# Reworking a nanobody against a mycobacterial acyl carrier protein

The surface this nanobody covered, on a putative acyl carrier protein from Mycobacteriales, was a patch of helices and loops with hydrophobic side chains bordered by an acidic rim.

Target sequence: METLSPQFDARIRSVLDKLGKMPVAASDIDSASDLYDSGLTSHSSVNVMIGLEDEFDIEFPDSMLQKSTFASIDAISAAVSQLAG

Starting nanobody: EVQLLESGGGLVQPGGSLRLSCAASGFTSTSLRMSWVRQAPGKGPEWVSGISLKTGSTYYADSVKGRFTISRDNSKNTLYLQMNSLRAEDTAVYYCARAYFFGGELYFLYRGQGTLVTVSS

Structure prediction before any mutation:
């Protein structure tokens, strides 16, 4: 089920800008593009995850604590959608 | 500034019990997961147990499941590890930590100085 992508998208991008430590603005990253190619690291992924938990009032299960969950804005949106829903 | 202070370690006989405490302060996020991690002499760190401070969900390594219980007192920012049926292989320095398994690796964001647990006859 498609969720309200534009609402999640802006909030996800805000968290990425605050915590992702990437050399490019999140607004310049296509939602399907690989965030690790854009400068995300495993360490900054953990910080982004924590920021997303706070932003969306969710908790990522251990099964989602892997690079694929945070590989793109679309992947993050799908995970947040599942946990918030 | 984040500060974590462990206490409650000591010498205990096999089969005995011990309760560790961790006083936590200085966190700037409301979405917290806390863990106990241990390091036996000559070995790398081993994640033992975790708790979500938000939901209360608890998690355990297979090596301690059924013997150890993690808990928290929300009003006092204190994390506990109740250790029962202790074995010699549980001998380690125990750390209260904010740590995550991510991509199969353990990432420490914060940890205390540790408290030594020795299980010996």
């Amino acid at each position: 089920m498609e969720t309200l992508s534009p609402q999640f998208d802006a909030r996800i991008r805000s968290v990425l800008d605050k915590l992702g430590k990437m050399p490019v603005a999140a607004s310049d990253i296509d939602s399907a593009s690989d965030l690790y190619d854009s400068g995300l690291t495993s360490h900054s992924s953990v910080n982004v995850m924590i920021g997303l938990e706070d932003e969306f009032d969710i908790e990522f299960p251990d099964s989602m604590l892997q690079k694929s969950t945070f590989a793109s804005i679309d992947a993050i949106s799908a995970a947040v959608s599942q946990l918030a829903g | 500034e984040v500060q974590l202070l462990e206490s409650g370690g000591g010498l205990v006989q096999p089969g005995g019990s011990l309760r560790l405490s961790c006083a936590a302060s200085g966190f700037t996020s409301t979405s917290l997961r806390m863990s106990w991690v241990r390091q036996a002499p000559g070995k790398g760190p081993e994640w033992v147990s975790g708790i979500s401070l938000k939901t209360g969900s608890t998690y355990y390594a297979d090596s301690v499941k059924g013997r150890f219980t993690i808990s928290r007192d929300n009003s006092k920012n204190t994390l506990y590890l109740q250790m029962n049926s202790l074995r010699a292989e549980d001998t380690a320095v125990y750390y209260c930590a904010r740590a995550y398994f991510f991509g199969g690796e353990l990432y420490f964001l914060y940890r205390g100085q540790g408290t030594l647990v020795t299980v010996s006859s």

In the starting model, the nanobody's CDR3 loop lay across the hydrophobic area, while CDR1 and CDR2 met the rim. All structures and binding effects here were computed, and none was tested experimentally. Residues are numbered sequentially along each chain, without an antibody scheme.

Each mutant was built from the current lead, the best design up to that point, and compared with it. Only improvements were carried forward.

## Tyrosine in place of Phe102, phenylalanine in place of Leu109

In CDR3, Phe102 nestled among the target's Ser42, Ser45, Val46, Leu65, Gln66, Lys67 and Phe70, while Leu109 touched Val46. In this mutant, predicted recognition was poorer than in the starting design. No reliable pose emerged, though either larger side chain may have crowded the interface.

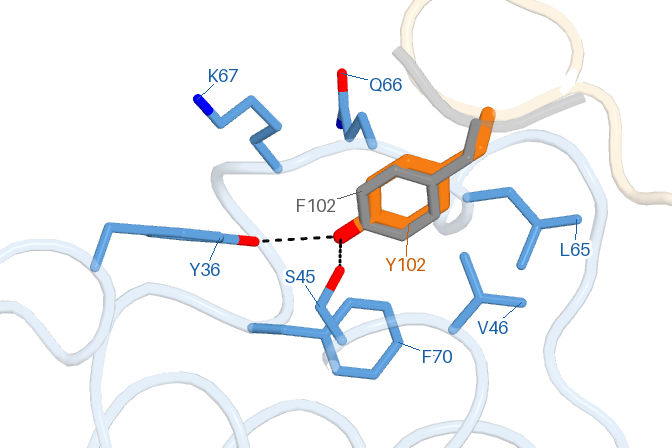
Tyrosine (new, orange) in place of Phe102 (old, gray), with target residues including Val46, Leu65 and Phe70 in blue. Throughout, dashed lines are the polar contacts of just the one model drawn; only those that persist from model to model count as bonds in the text.

## Arginine in place of Tyr100, glutamate in place of Phe102

Near Phe102's niche, Tyr100 rested on the target's Val46, Met49 and Ile50. The outcome was a predicted loss of binding. The pose was uncertain, but two charges probably suited this oily surface poorly.

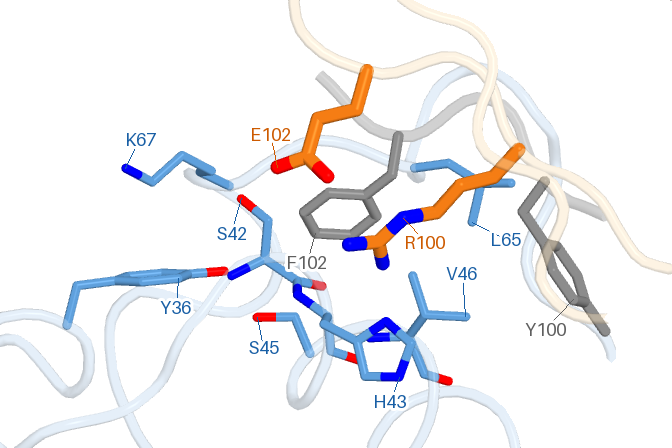
Arg100 and Glu102, overlaid on the earlier pose, near target Ser42, Val46 and Leu65.

## Serine in place of Thr30, aspartate in place of Leu109

Thr30 in CDR1 hydrogen-bonded to target Asp54, and Leu109 touched target Val46. In predicted binding, this pair was neither a gain nor a loss. Ser30 still touched Asp54, Asp109 had no steady partner, and the binder's Lys54 lost its salt bridge to target Asp57. The contacts did not explain this tolerance.

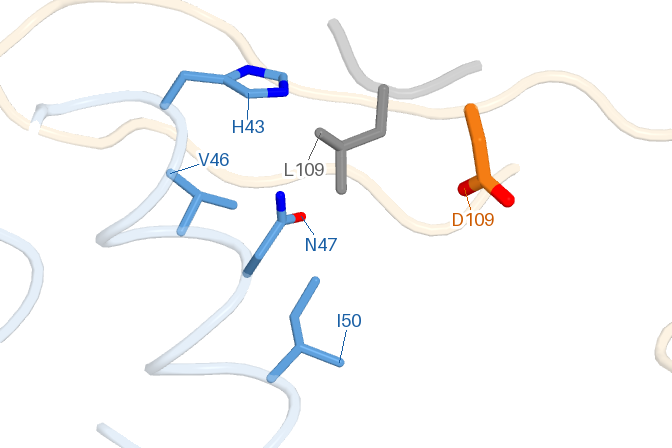
Aspartate in place of Leu109, near target Val46 and Ile50.

## Isoleucine in place of Tyr107

Tyr107 in CDR3 leaned on target Ser42. With isoleucine swapped in, the nanobody ended up a stronger predicted binder and became the current lead. Ile107 met the target's His43 and Val46, suggesting that a compact, branched hydrocarbon fitted this helix better than a ring.

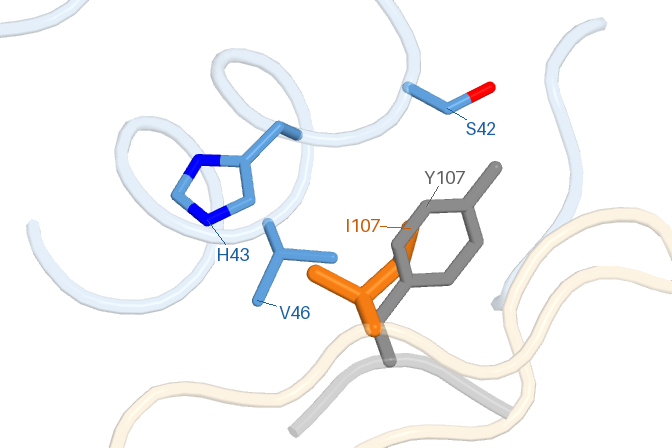
Isoleucine in place of Tyr107, beside target Ser42, His43 and Val46.

## Asparagine in place of Ser31, arginine in place of Lys54, isoleucine in place of Leu109

Ser31 hydrogen-bonded to target Glu53 and Asp54, CDR2's Lys54 paired with target Asp57, and Leu109 touched target Val46. Predicted recognition improved in this mutant, and all three substitutions were kept.

Asn31 hydrogen-bonded to the target's Asp57 and Glu53 backbone, while Arg54 bonded to the Asp57 backbone and touched target Ile58. Ile109 reached both Val46 and target Ile50. Any of these could have helped.

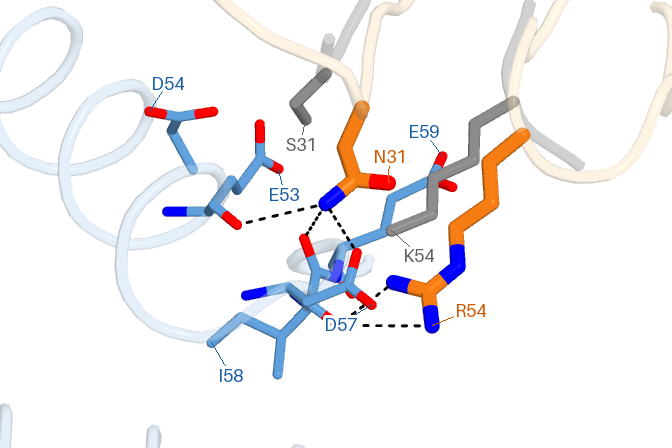
Asn31 and Arg54 replacing serine and lysine, near target Glu53, Asp57 and Ile58.

## Serine in place of Asn31, aspartate in place of Gly103, tyrosine in place of Ile107

Asn31 bonded to the rim, Gly103 shared a backbone hydrogen bond with target Leu65, and Ile107 covered target Ser42, His43 and Val46. The outcome was a loss of modelled binding. Ser31 lacked asparagine's hydrogen bonds, Asp103 added target Lys67, and Tyr107 kept isoleucine's partners. Lost bonds or a poorly fitting ring might have been responsible.

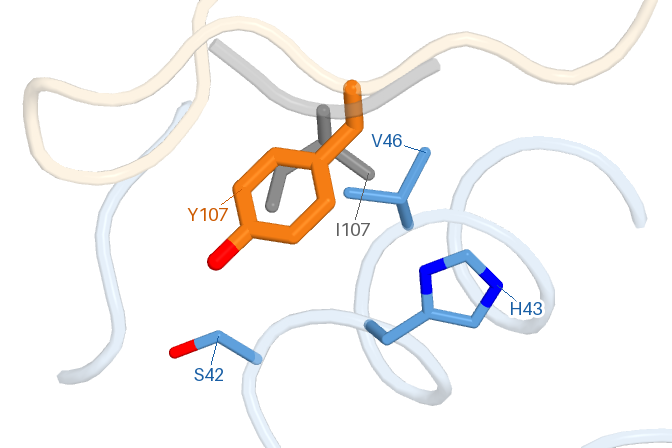
Tyrosine in place of Ile107, beside target Ser42, His43 and Val46.

## Alanine in place of Leu32, aspartate in place of Gly103, isoleucine in place of Phe108

Leu32 had no steady target contact, Gly103 held the target's Leu65 backbone, and Phe108 grazed target His43. In predicted binding, this mutant was an improvement, and it became the current lead. Asp103 kept the backbone bond and added target Gln66 and Lys67, perhaps aided by lysine's opposite charge. Ala32 and Ile108 gained no contacts but could have shaped their loops.

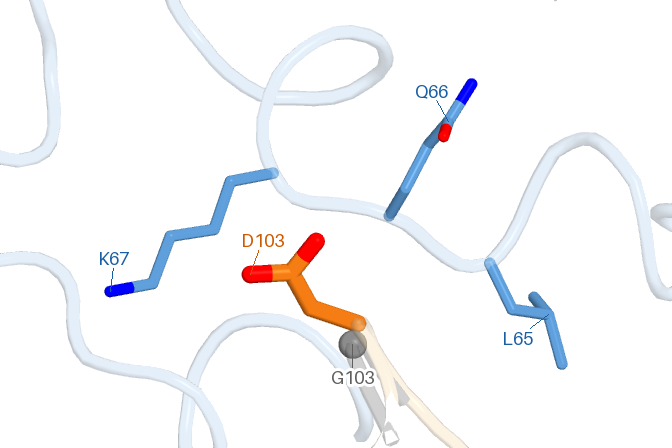
Aspartate in place of Gly103, beside target Leu65, Gln66 and Lys67.

## Leucine in place of Arg33, valine in place of Ile107

Arg33 in CDR1 formed salt bridges with target Glu59 and Asp62, while Ile107 touched target His43 and Val46. These swaps left a weaker predicted binder. Val107 kept both partners, but Leu33 had none and nearby polar contacts rearranged, making the lost charge the likelier cause.

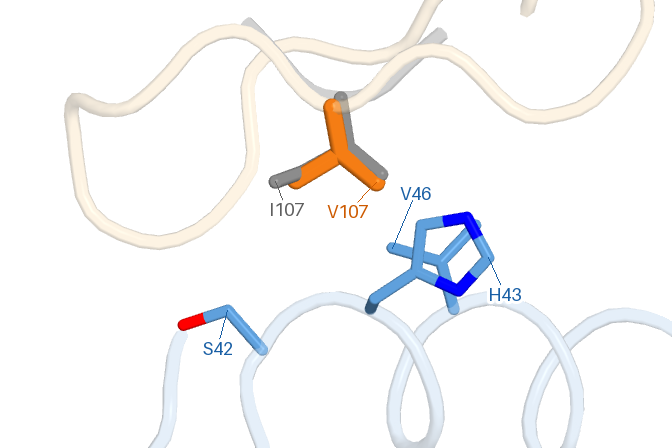
Valine in place of Ile107, beside target His43 and Val46.

## Valine in place of Ile109

Ile109 lay against target His43 and Val46. In the valine mutant, predicted recognition roughly equalled that of the current lead, which stayed. Val109 touched target Ile50 instead, apparently an even trade.

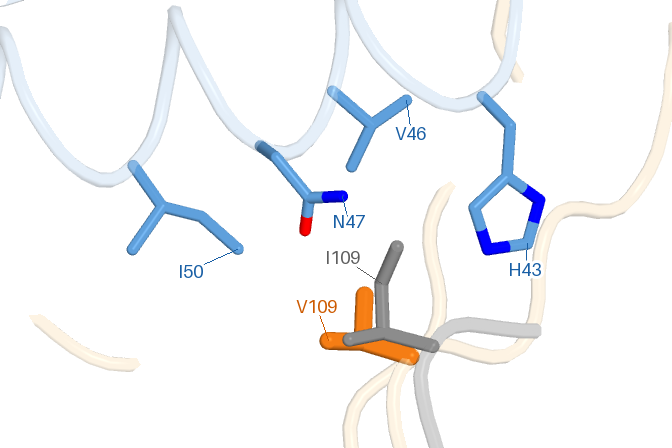
Valine in place of Ile109, near target His43, Val46 and Ile50.

## Phenylalanine in place of Asn31, isoleucine in place of Thr55, leucine in place of Ile109

Asn31 bonded to the target's Glu53 backbone, CDR2's Thr55 brushed target Glu59, and Ile109 met target His43 and Val46. The outcome was a computed loss of binding. Leu109 kept its position's contacts, while Phe31 and Ile55 pressed against target Asp54 and Glu59, probably a poor match of greasy groups to acids.

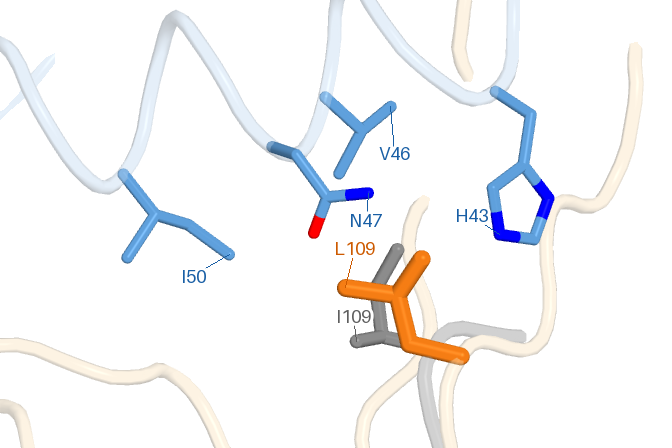
Leucine in place of Ile109, near target His43 and Val46.

## Histidine in place of Tyr100, isoleucine in place of Phe101

Tyr100 covered the target's Val46, Met49, Ile50 and Leu65, while Phe101 only skimmed Leu65. In predicted binding, the pair improved on the current lead and was kept. His100 gave up Ile50, Ile101 stayed peripheral, and the binder's Arg98 gained a salt bridge to target Glu53. The smaller ring may have made room for that pairing.

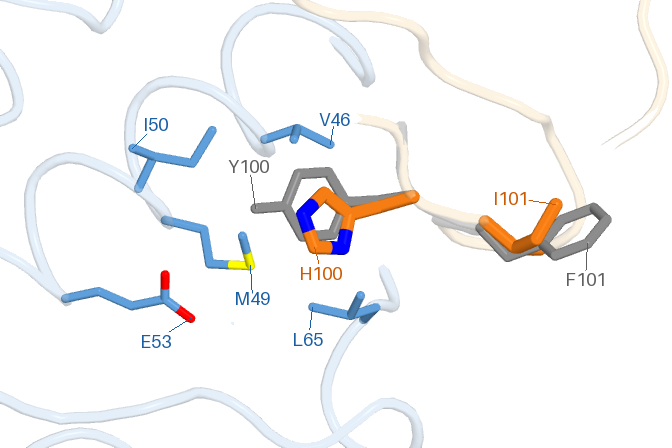
His100 and Ile101 replacing tyrosine and phenylalanine, near target Met49, Glu53 and Leu65.

## Lysine in place of Arg54, glycine in place of Glu105, arginine in place of Ile109

Arg54 engaged target Asp57 and Ile58, Glu105 grazed target Ser42, and Ile109 covered target Val46 and Ile50. With these swaps, the nanobody ended up a far weaker predicted binder. It could not be placed confidently, leaving the cause open, although glycine may have loosened CDR3 or Arg109 may have been too bulky.

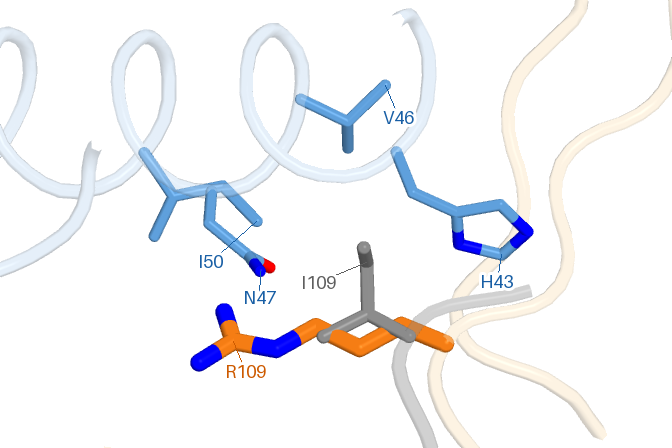
Arginine in place of Ile109, near target Val46 and Ile50.

## Tyrosine in place of Asp103, glutamate in place of Ile107, histidine in place of Ile108

Asp103 held target Leu65 and Gln66, Ile107 sat on the helix around target Val46, and Ile108 brushed target His43. In this mutant, predicted recognition was far poorer. No dependable pose was found, but burying glutamate against valine would plausibly be costly.

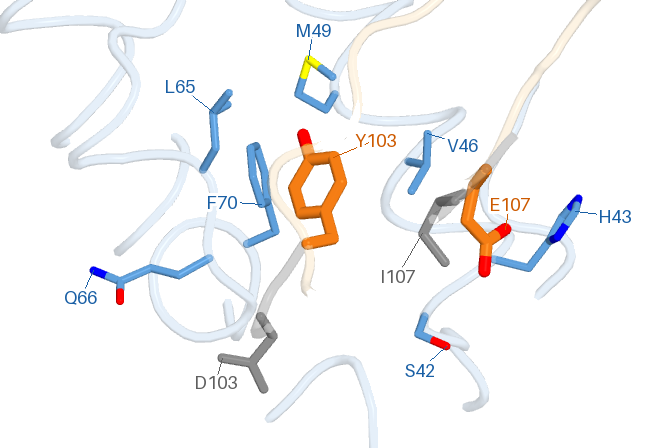
Tyr103 and Glu107 replacing aspartate and isoleucine, near target Val46, Leu65 and Gln66.

## Tyrosine in place of Ser52, glutamine in place of Ile107

Ser52 in CDR2 hydrogen-bonded to target Glu59, and Ile107 spanned target Ser42, His43 and Val46. The outcome was a large predicted loss of binding. Tyr52 touched Glu59 without the bond, and Gln107 lost His43. Either could have mattered.

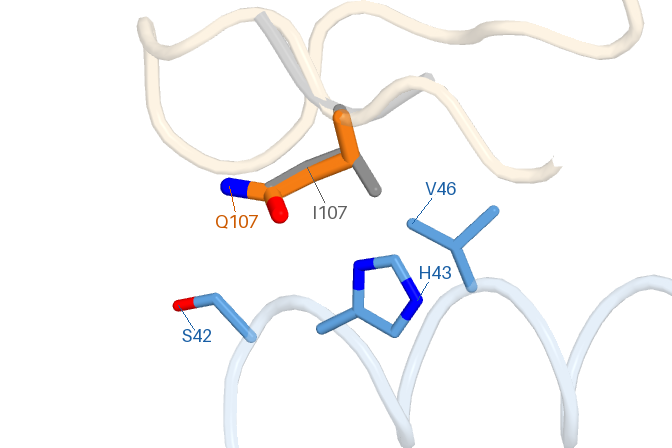
Glutamine in place of Ile107, beside target Ser42, His43 and Val46.

## Leucine in place of Arg33

Arg33 touched target Glu59 and formed a salt bridge with target Asp62. In predicted binding, this lone substitution was a large step backward. Leu33 made no lasting contact, suggesting that the rim rewarded arginine's reach and positive charge.

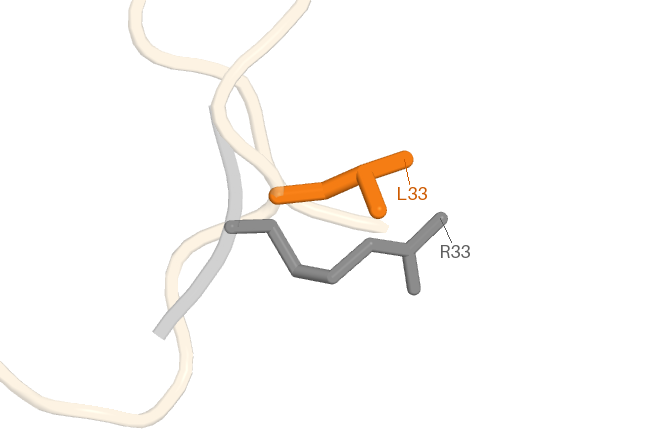
Leucine in place of Arg33, with the earlier binder overlaid on the new pose.

## Tyrosines in place of Ile107 and Ile108

Ile107 covered target Ser42, His43 and Val46, while Ile108 just reached His43. Swapping in two tyrosines gave a much weaker predicted binder. Those contacts survived, but Arg98 lost target Glu53 and His100 lost target Leu65, as though the added bulk had displaced CDR3.

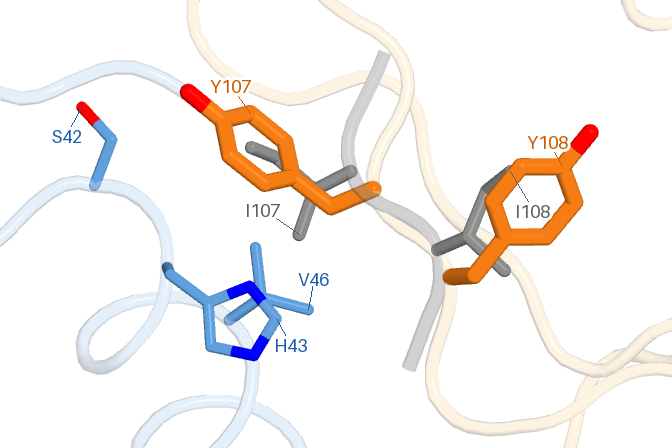
Tyrosines in place of Ile107 and Ile108, near target Ser42, His43 and Val46.

## Isoleucine in place of Arg98, leucine in place of Glu105, serine in place of Ile107

Arg98 engaged target Ile50 and Glu53, Glu105 skimmed target Ser42, and Ile107 lay on the target helix. In this mutant, modelled recognition was much poorer. Ile98 and Leu105 had no steady partners, and Ser107 scarcely reached the helix. Losing a salt bridge and hydrophobic packing together was the likely reason.

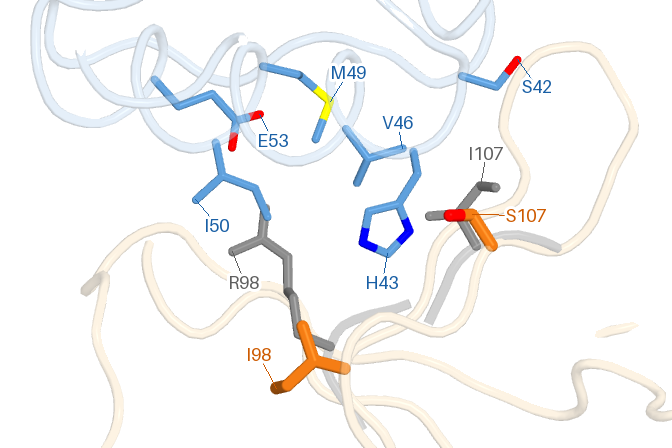
Ile98 and Ser107 replacing arginine and isoleucine, near target Val46, Ile50 and Glu53.

## Valine in place of His100, asparagine in place of Ile107

His100 touched target Val46, Met49 and Leu65, and Ile107 touched target Ser42, His43 and Val46. The outcome was a steep loss of predicted binding. Val100 missed Leu65 and Asn107 retained only Val46, probably leaving the patch poorly covered.

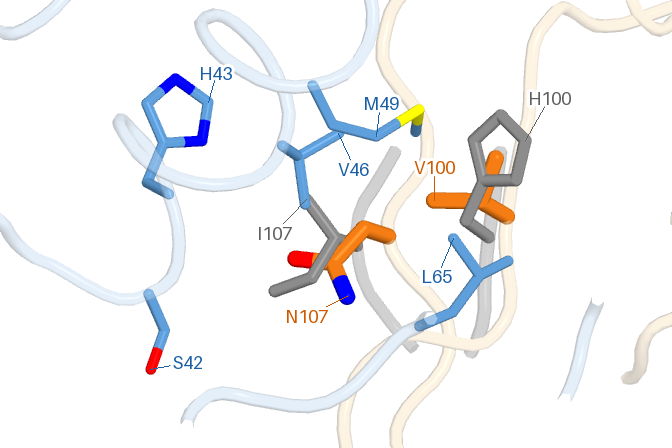
Val100 and Asn107 replacing histidine and isoleucine, near target His43, Val46 and Leu65.

## Serine in place of Arg54, leucine in place of His100, tyrosine in place of Glu105

Arg54 paired with target Asp57, His100 covered the hydrophobic patch, and Glu105 grazed target Ser42. In computed binding, this was a major step backward. Ser54 traded the salt bridge for a hydrogen bond to target Glu59, Leu100 lost target Met49, and Tyr105 found no steady partner. Both rim and patch may have suffered.

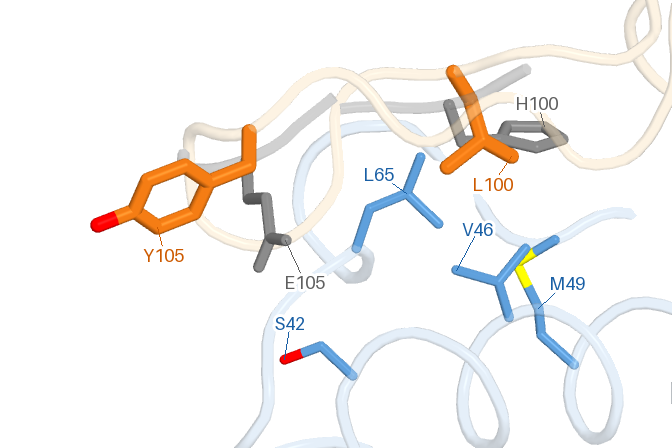
Leu100 and Tyr105 replacing histidine and glutamate, near target Ser42, Met49 and Leu65.

## The best design and what the target favored

The best design was the lead that gained His100 and Ile101. It also carried Asn31, Ala32, Arg54, Asp103, Ile107, Ile108 and Ile109, and was predicted to bind far better than the starting nanobody, with a confidently modelled interface.

Final sequence: EVQLLESGGGLVQPGGSLRLSCAASGFTSTNARMSWVRQAPGKGPEWVSGISLRTGSTYYADSVKGRFTISRDNSKNTLYLQMNSLRAEDTAVYYCARAHIFDGELIIIYRGQGTLVTVSS

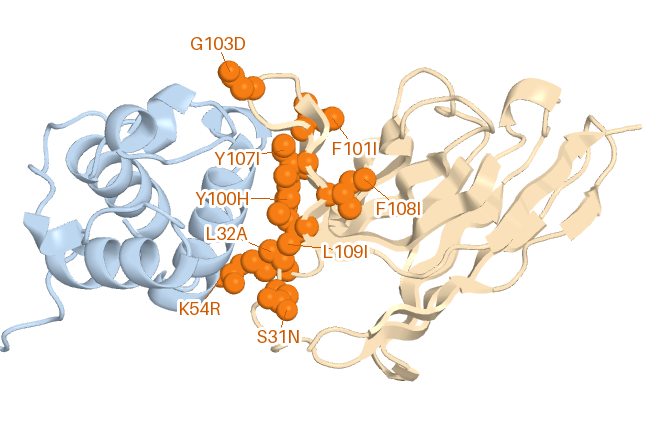
The final complex, with the target pale blue, the binder pale orange and substituted side chains as orange spheres.

On the hydrophobic patch, the predictions favored close CDR3 packing: phenylalanine at 102, histidine at 100 (introduced with Ile101) and isoleucine at 107, the only gain isolated to one substitution. The backbone at 103 bonded to target Leu65, while position 109 was more forgiving, tolerating valine and, in one pair, aspartate.

On the acidic rim, they favored binder arginines at 33, 54 and 98, facing target Asp62, Asp57 and Glu53 respectively, plus a small hydrogen-bond donor at 52 for target Glu59.

The clearest change to avoid was trading Arg33's charge for leucine. Combined substitutions also argued, less directly, against charged replacements at 100 and 102, polar or bulky residues at 107, and greasy side chains against the rim.